This site on a nucleotidyltransferase domain-containing protein from Synergistales mixes greasy and aromatic side chains with charged ones, spread over helices, strands and loops. A binder has to cover the nonpolar surface while accommodating the charges and exposed backbone around it. Every structure and effect described here was computed, and none rests on a binding measurement.

Target sequence: MRMDHTKDFLLDIRKAVDAVLKSGLDIEAIYLFGSYAYGEPNEASDIDLYVVLSDDSKSQIRAIDAMEKIGMEIFKSDVYNVEILAGFADDFLSRTSLPTIEKTISDKGVVLYERSA

Starting nanobody (VHH) sequence: QVQLVETGGGLVQAGGSLRLSCAASGNIGKMVAMGWYRQAPGKQRELVAAIINDNVTEYADSVQGRFTISRDNAKNAVYLQMNSLTPEDTAVYFCNALFLRAAGIPGEFWYWGQGTQVTVSS

Predicted complex (target, then binder):
């Protein structure tokens, strides 16, 4: 059964965070970015998440493979309007010194999860 | 843990206004998003207004332009100003808050209040 998920995006965000953490990946942080974090979302807007992966996991998985794994967990949670980016912590941090999406996320994003609060 | 308490409900005539308040107390972490839901008899609970961080707001189509959500971070509170009320707005209104989730911190990261009744008479 499919519900109109755009009507309860708070529940969708919660489900997506749970799915990321259930993926088994070594997660440093999860950011909400895009229109739901600092724009004007509408019915067509996706929930945009950036997942910061532990650098310790670089030898075990590529970022694109992590994104696929996370996407599968979110899909299994019946959440269909979420876009996932992922990057390792060193890469995320280094890119915040340049005019990148990571800088925007660092400046304006909403932290939903972090390993050491 | 965290407790959310709604106040400000009551009986009002159609065309009138009410202001709901939701105050958070207890072992409060960072509130990253807050919402007002409502449930009318025989209907599913629906999200009517949400605020993410301090400034991104969203509203159900049925309340757009009539309801305004806001928050006061110093008081750990969220408000719902409801104007131009109609009998179709009659429901129990619930506050919900989503908190920053951190490793090793026990408990839930989102919470519900007990609800407050709003009744709009024609």
């Amino acid at each position: 059964m499919r519900m109109d998920h755009t009507k309860d995006f708070l529940l969708d965000i919660r489900k997506a965070v749970d799915a990321v953490l259930k993926s088994g990946l070594d997660i440093e942080a999860i950011y909400l970015f895009g229109s739901y974090a600092y724009g004007e979302p509408n019915e067509a807007s996706d929930i945009d998440l950036y997942v910061v992966l532990s650098d310790d996991s670089k030898s075990q998985i590529r970022a694109i493979d992590a994104m696929e794994k996370i996407g599968m967990e979110i899909f299994k949670s019946d959440v269909y309007n979420v876009e996932i980016l992922a990057g390792f912590a060193d890469d995320f941090l280094s890119r915040t010194s340049l005019p990148t999406i990571e800088k925007t996320i660092s400046d304006k994003g909403v932290v939903l999860y972090e390993r050491s609060a | 843990q965290v407790q959310l308490v709604e106040t400000g409900g009551g009986l009002v005539q159609a065309g009138g206004s009410l202001r709901l308040s939701c105050a958070a107390s207890g072992n409060i972490g960072k509130m990253v998003a807050m919402g007002w839901y409502r449930q009318a008899p025989g209907k599913q609970r629906e999200l009517v207004a949400a605020i993410i961080n301090d400034n991104v707001t969203e509203y159900a189509d049925s309340v757009q332009g009539r309801f305004t959500i806001s928050r006061d971070n110093a008081k750990n509170a969220v408000y719902l100003q409801m104007n131009s009320l109609t009998p179709e707005d009659t429901a129990v209104y619930f506050c919900n808050a989503l908190f920053l989730r951190a490793a090793g911190i026990p408990g839930e990261f989102w919470y519900w209040g007990q609800g407050t009744q709003v009744t709009v008479s024609s």

Residues are numbered sequentially along each chain, not by an antibody scheme. In the starting model, the nanobody's CDR2 and nearby framework covered target F9, L10 and Y36. CDR3 ran along the target strand from V111 to E114 and also reached helical residues L11, R14, D18 and L21. Each variant was built on the best design so far and compared with it.

The first variant combined L98P and L100F in CDR3, and predicted binding was essentially unchanged. L98 had only grazed target I13, whereas the proline formed a backbone hydrogen bond to target R14. L100 had lain against target V111 through E114, but the phenylalanine found no lasting contact, and binder R101 lost its backbone hydrogen bonds to that strand. The pose shifted, bringing binder I52 onto target L10 and V110 and binder F99 onto target I13, which may have offset the losses. Neither mutation was kept.

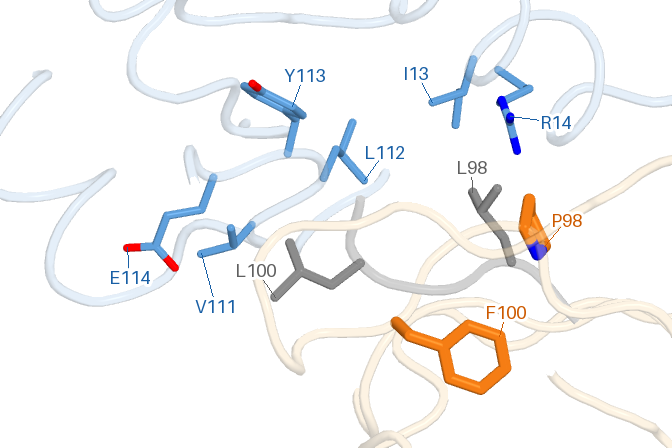
L98P and L100F near target I13, R14 and V111 to E114, with old side chains in gray, new ones in orange and target residues in blue. The close-ups each come from a single predicted structure, whose polar contacts are dashed; the text goes by what most predictions agree on, which may be fewer bonds.

L98Y, made alone, was expected to reduce affinity. Unlike the leucine, the tyrosine reached target L112, resting against it and hydrogen bonding to its backbone. However, binder L100 lost contact with target L112 and E114, and binder R101 lost its backbone hydrogen bond to L112. The larger ring seemed to compete with its own neighbors for the strand, and a new salt bridge between binder E108 and target R14 did not compensate.

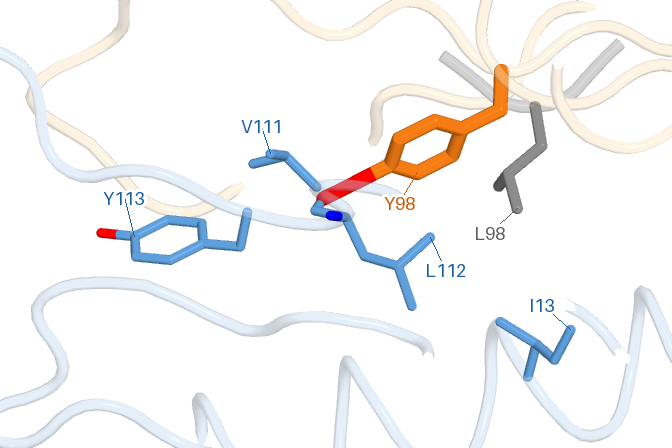
L98Y beside target I13, V111, L112 and Y113.

With A33H in CDR1 and W110E in CDR3, the design ranked far lower. It could not be placed reliably on the target, so there were no new contacts to interpret. Previously, A33 had sat just within reach of target L10, and W110 had covered target L11 and R14. Both mutations put polar groups by nonpolar surface, a plausible cost that could not be assigned to either one.

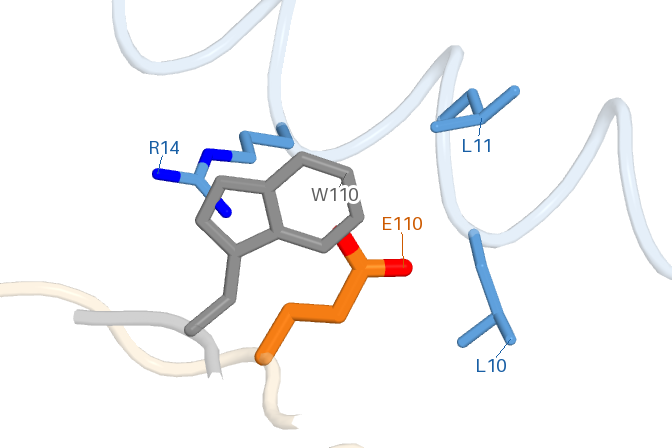
W110E with target L10, L11 and R14.

E58F in CDR2 was predicted to boost binding. The glutamate had touched target F9 and P41, while the phenylalanine settled against F9 alone. Binder L47 and F109 also lost contacts, so the gain did not come from a broader interface. More likely, an aromatic ring suited target F9 better than a carboxylate did, and removing a negative charge near target E40 and E43 may have helped. This became the best design so far.

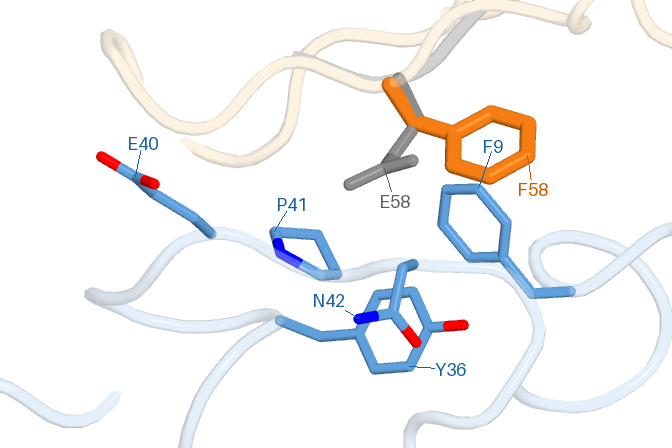
E58F among target F9, Y36, E40, P41 and N42.

Predicted binding was reduced by R101L in CDR3. The arginine had formed a salt bridge with target D18, leaned on target L21 and Y113, and paired its backbone with target L112 and E114. Leucine retained only the Y113 contact, and binder A103 also lost its backbone hydrogen bond to E114. The shorter, branched side chain apparently could not span from strand to helix, and arginine stayed.

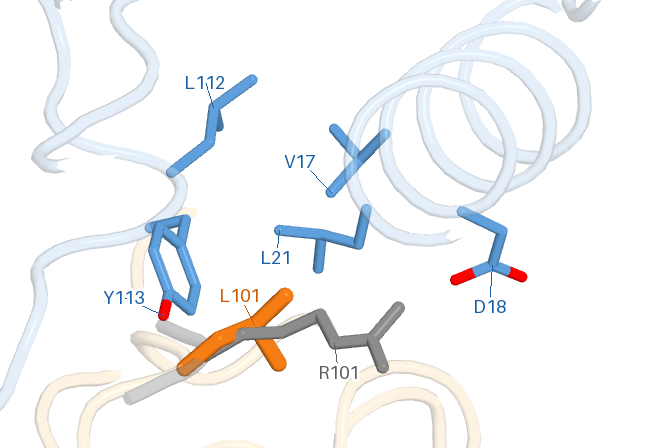
R101L with target V17, D18, L21, L112 and Y113.

Together, N53E in CDR2 and A102R in CDR3 were expected to enhance affinity. Position 53 touched target V110 both before and after. A102 had merely brushed target Y113, E114 and A117, whereas the arginine lay along E114 and formed a salt bridge with it. That charge pair was an attractive explanation, although the two mutations were not separated here. Both were carried forward with F58.

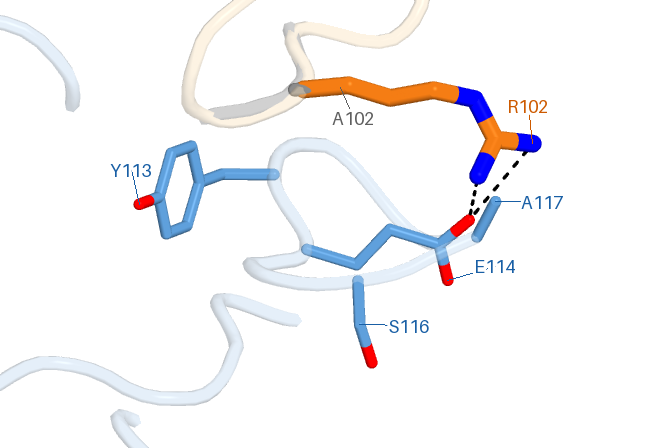
A102R next to target Y113, E114, S116 and A117.

The CDR2 pair V56T and F58N was predicted to diminish binding sharply, and no dependable pose emerged. In the best design so far, V56 nestled against target Y36, A37, Y38 and P41, while F58 contacted target F9, N42 and E43. Making both positions polar probably weakened the cover over this aromatic patch, but this variant could not show which mattered more.

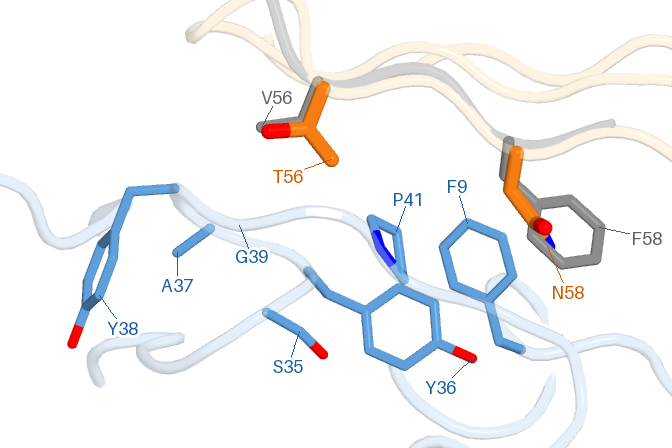
V56T and F58N, laid onto the earlier design's pose, with target F9, S35 to G39 and P41.

When V56T was instead paired with the reversion E53N, predicted binding stayed about level. Asparagine touched target V110 as glutamate had. Threonine, close to valine in shape, kept target Y36, A37 and P41, gave up Y38, and added a hydrogen bond to the A37 backbone. This tolerance pointed to F58N as the likelier cause of the preceding drop. It also hinted that R102 mattered more than E53 in the earlier gain, though effects could have cancelled here. Neither mutation was adopted.

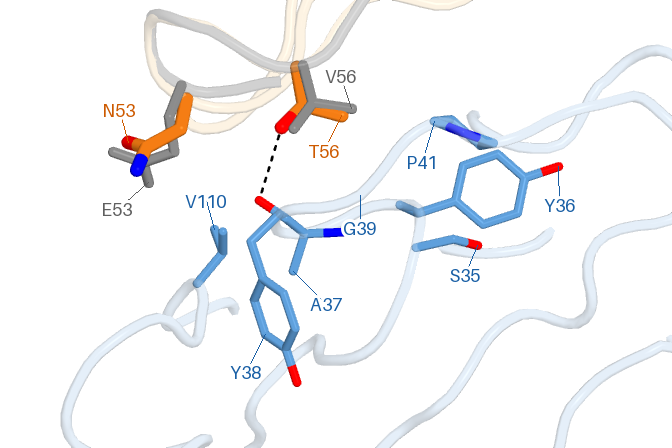
V56T and E53N with target S35 to G39, P41 and V110.

R101Y ranked about the same as the best design so far. Tyrosine gave up the salt bridge to target D18 but preserved the contacts with target L21 and Y113 and the backbone pairing with L112 and E114. The positive charge therefore appeared dispensable when the side chain could still reach L21. With no gain, arginine was retained.

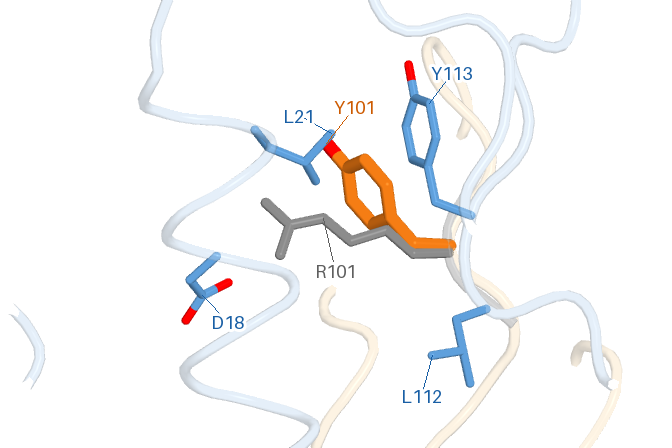
R101Y alongside target D18, L21, L112 and Y113.

A large drop in affinity was predicted for L100D. Leucine had covered target V111 through E114, but aspartate made no persistent contact. Binder R101 lost its backbone hydrogen bond to target E114, and binder R102 no longer lay against that residue. Phenylalanine had also lost the strand contacts, with no net penalty alongside L98P, so aspartate probably carried an extra cost: a carboxylate facing nonpolar side chains and the like charge of E114.

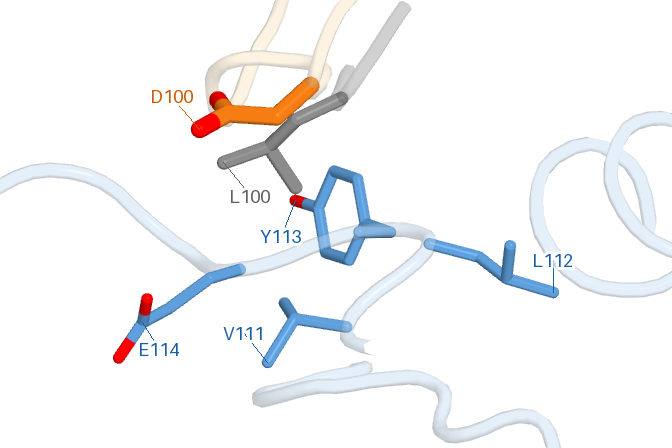
L100D facing target V111, L112, Y113 and E114.

R101L was tried again, now with E53 and R102 present, and was again expected to reduce affinity. This time the backbone hydrogen bonds to target L112 and E114 survived, as did the Y113 contact, but those with target D18 and L21 were lost. Since tyrosine had managed without D18, failure to reach L21 was the explanation that best fitted both leucine variants.

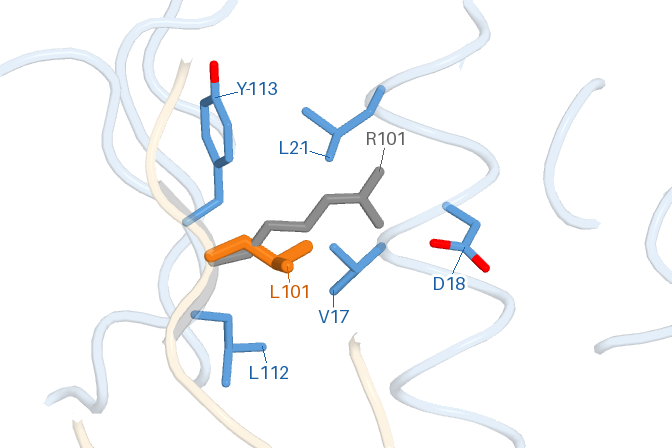
R101L amid target V17, D18, L21, L112 and Y113.

Combining V56S with W110E left predicted binding greatly reduced. Serine hydrogen bonded to the backbone of target Y36 but lost valine's nonpolar contacts with that loop. Glutamate formed a salt bridge with target R14 but abandoned target L10 and L11, which the tryptophan had covered. At both sites, a polar interaction appeared to be poor payment for lost hydrophobic burial. W110E had now featured in two steep declines, though never alone.

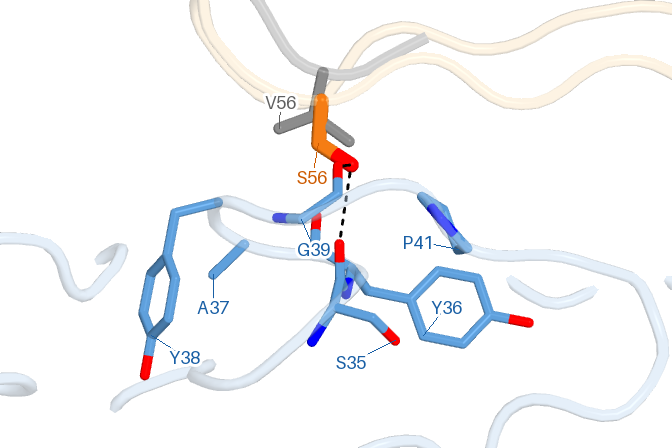
V56S against target S35 to G39 and P41.

The variant carrying E53I and R101Y ranked lower. Isoleucine still touched target V110, and tyrosine again held target L21, Y113 and the strand backbone while forgoing D18. Because R101Y alone had been neutral in this same design, the decline pointed to E53I, by itself or in combination. The contacts did not explain why.

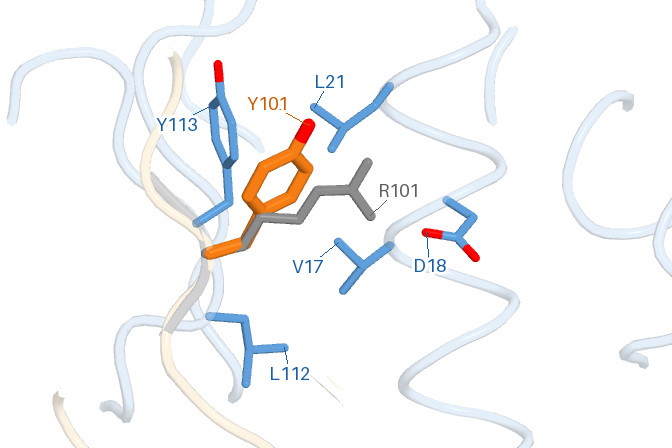
R101Y with target V17, D18, L21, L112 and Y113.

For M34W in CDR1 together with R101M, predicted binding showed little change. Tryptophan, like the methionine it replaced, only skimmed target L10. M101 lacked the salt bridge to target D18 but kept the backbone pairing and reached target V17, L21 and Y113. This supported the idea that position 101 needed reach more than charge. The best design so far stayed as it was.

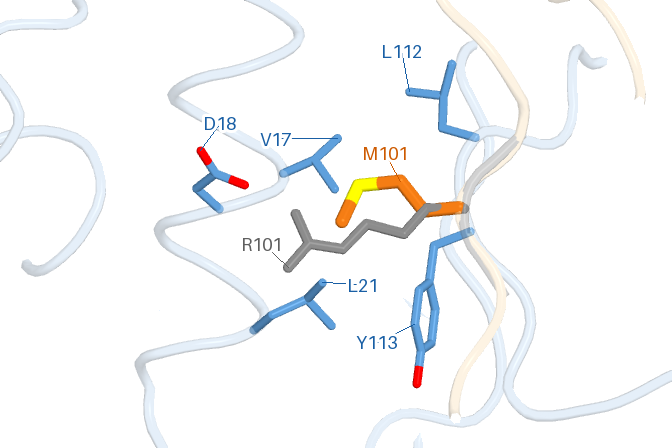
R101M among target V17, D18, L21, L112 and Y113.

I52R and N55S in CDR2 were expected to reduce affinity severely, and the model gave no trustworthy placement. I52 had rested on target F9 and V110, while N55 had made only a glancing contact with target A37. Forcing a long, charged side chain into a hydrophobic contact seemed the likelier problem, although N55S was not tested separately.

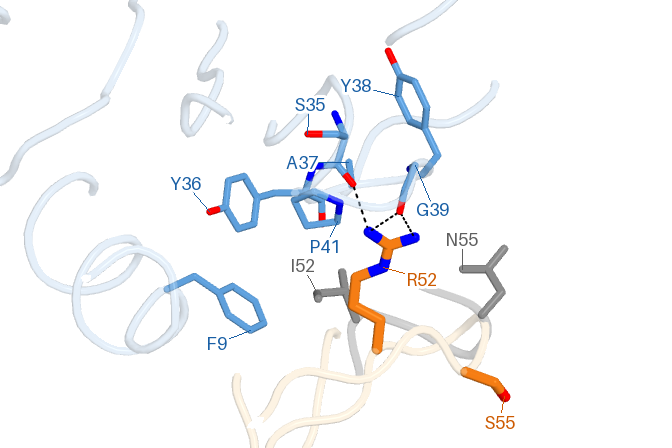
I52R and N55S near target F9, S35 to G39 and P41.

Predicted binding improved with A33I in CDR1 and A50V in CDR2. Where alanine had hardly met target L10, I33 engaged target F9, L10 and I13. V50 kept the contacts with F9 and L10, using a larger side chain. Nearby, binder Y37 gained a hydrogen bond to the target L10 backbone, binder I52 regained target L32, and binder F58 reached target Y36. The added nonpolar bulk probably filled spare room around the target helix, though each mutation's share was unknown. Both were kept.

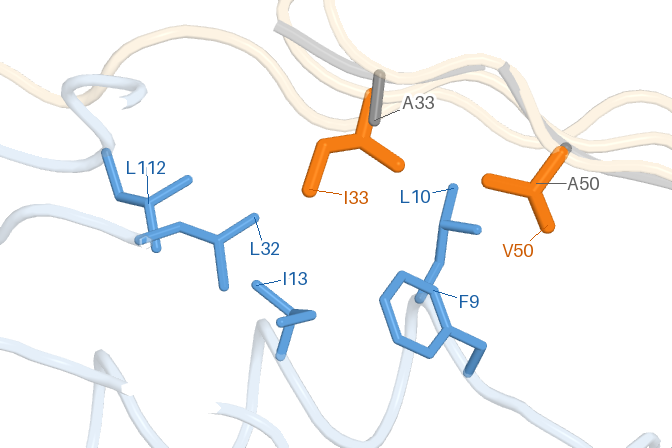
A33I and A50V with target F9, L10, I13, L32 and L112.

This was the best design overall, carrying A33I, A50V, N53E, E58F and A102R. It ranked far higher than the starting nanobody, and its interface was modelled with confidence.

Final sequence: QVQLVETGGGLVQAGGSLRLSCAASGNIGKMVIMGWYRQAPGKQRELVAVIIEDNVTFYADSVQGRFTISRDNAKNAVYLQMNSLTPEDTAVYFCNALFLRRAGIPGEFWYWGQGTQVTVSS

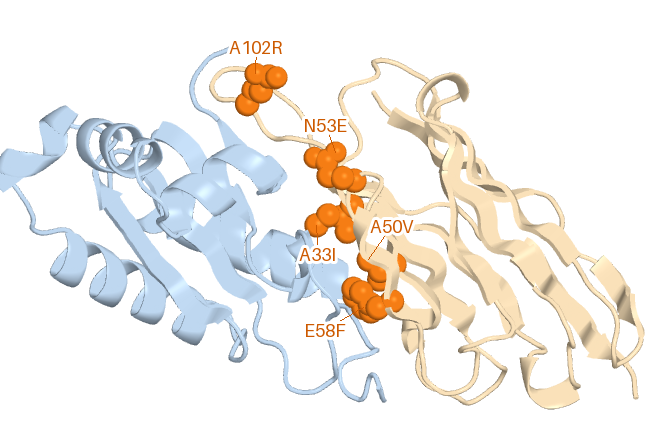
The whole final complex, with the target in pale blue, the binder in pale orange and side chains that differ from the start as orange spheres.

Taken together, the predictions favored a close-fitting hydrophobic face over target F9, L10, I13 and Y36, built from branched aliphatic residues at binder positions 33, 50 and 52 and a phenylalanine at 58. Position 56 suited valine or the similarly shaped threonine. Along the target strand, they favored leucines at binder 98 and 100, intact backbone pairing with target L112 and E114, and a side chain at 101 long enough to reach target L21, such as arginine, tyrosine or methionine. The best design also paired binder R102 with target E114 and kept binder W110 over target L11 and R14.

The predictions disfavored aspartate at binder 100, leucine at 101, tyrosine at 98 and probably isoleucine at 53. With less certainty, since these mutations came in pairs, they also argued against charged or small polar residues at 52, 58 and 110, histidine at 33 and serine at 56. New hydrogen bonds and salt bridges accompanied better predicted binding only where the existing nonpolar cover was largely preserved.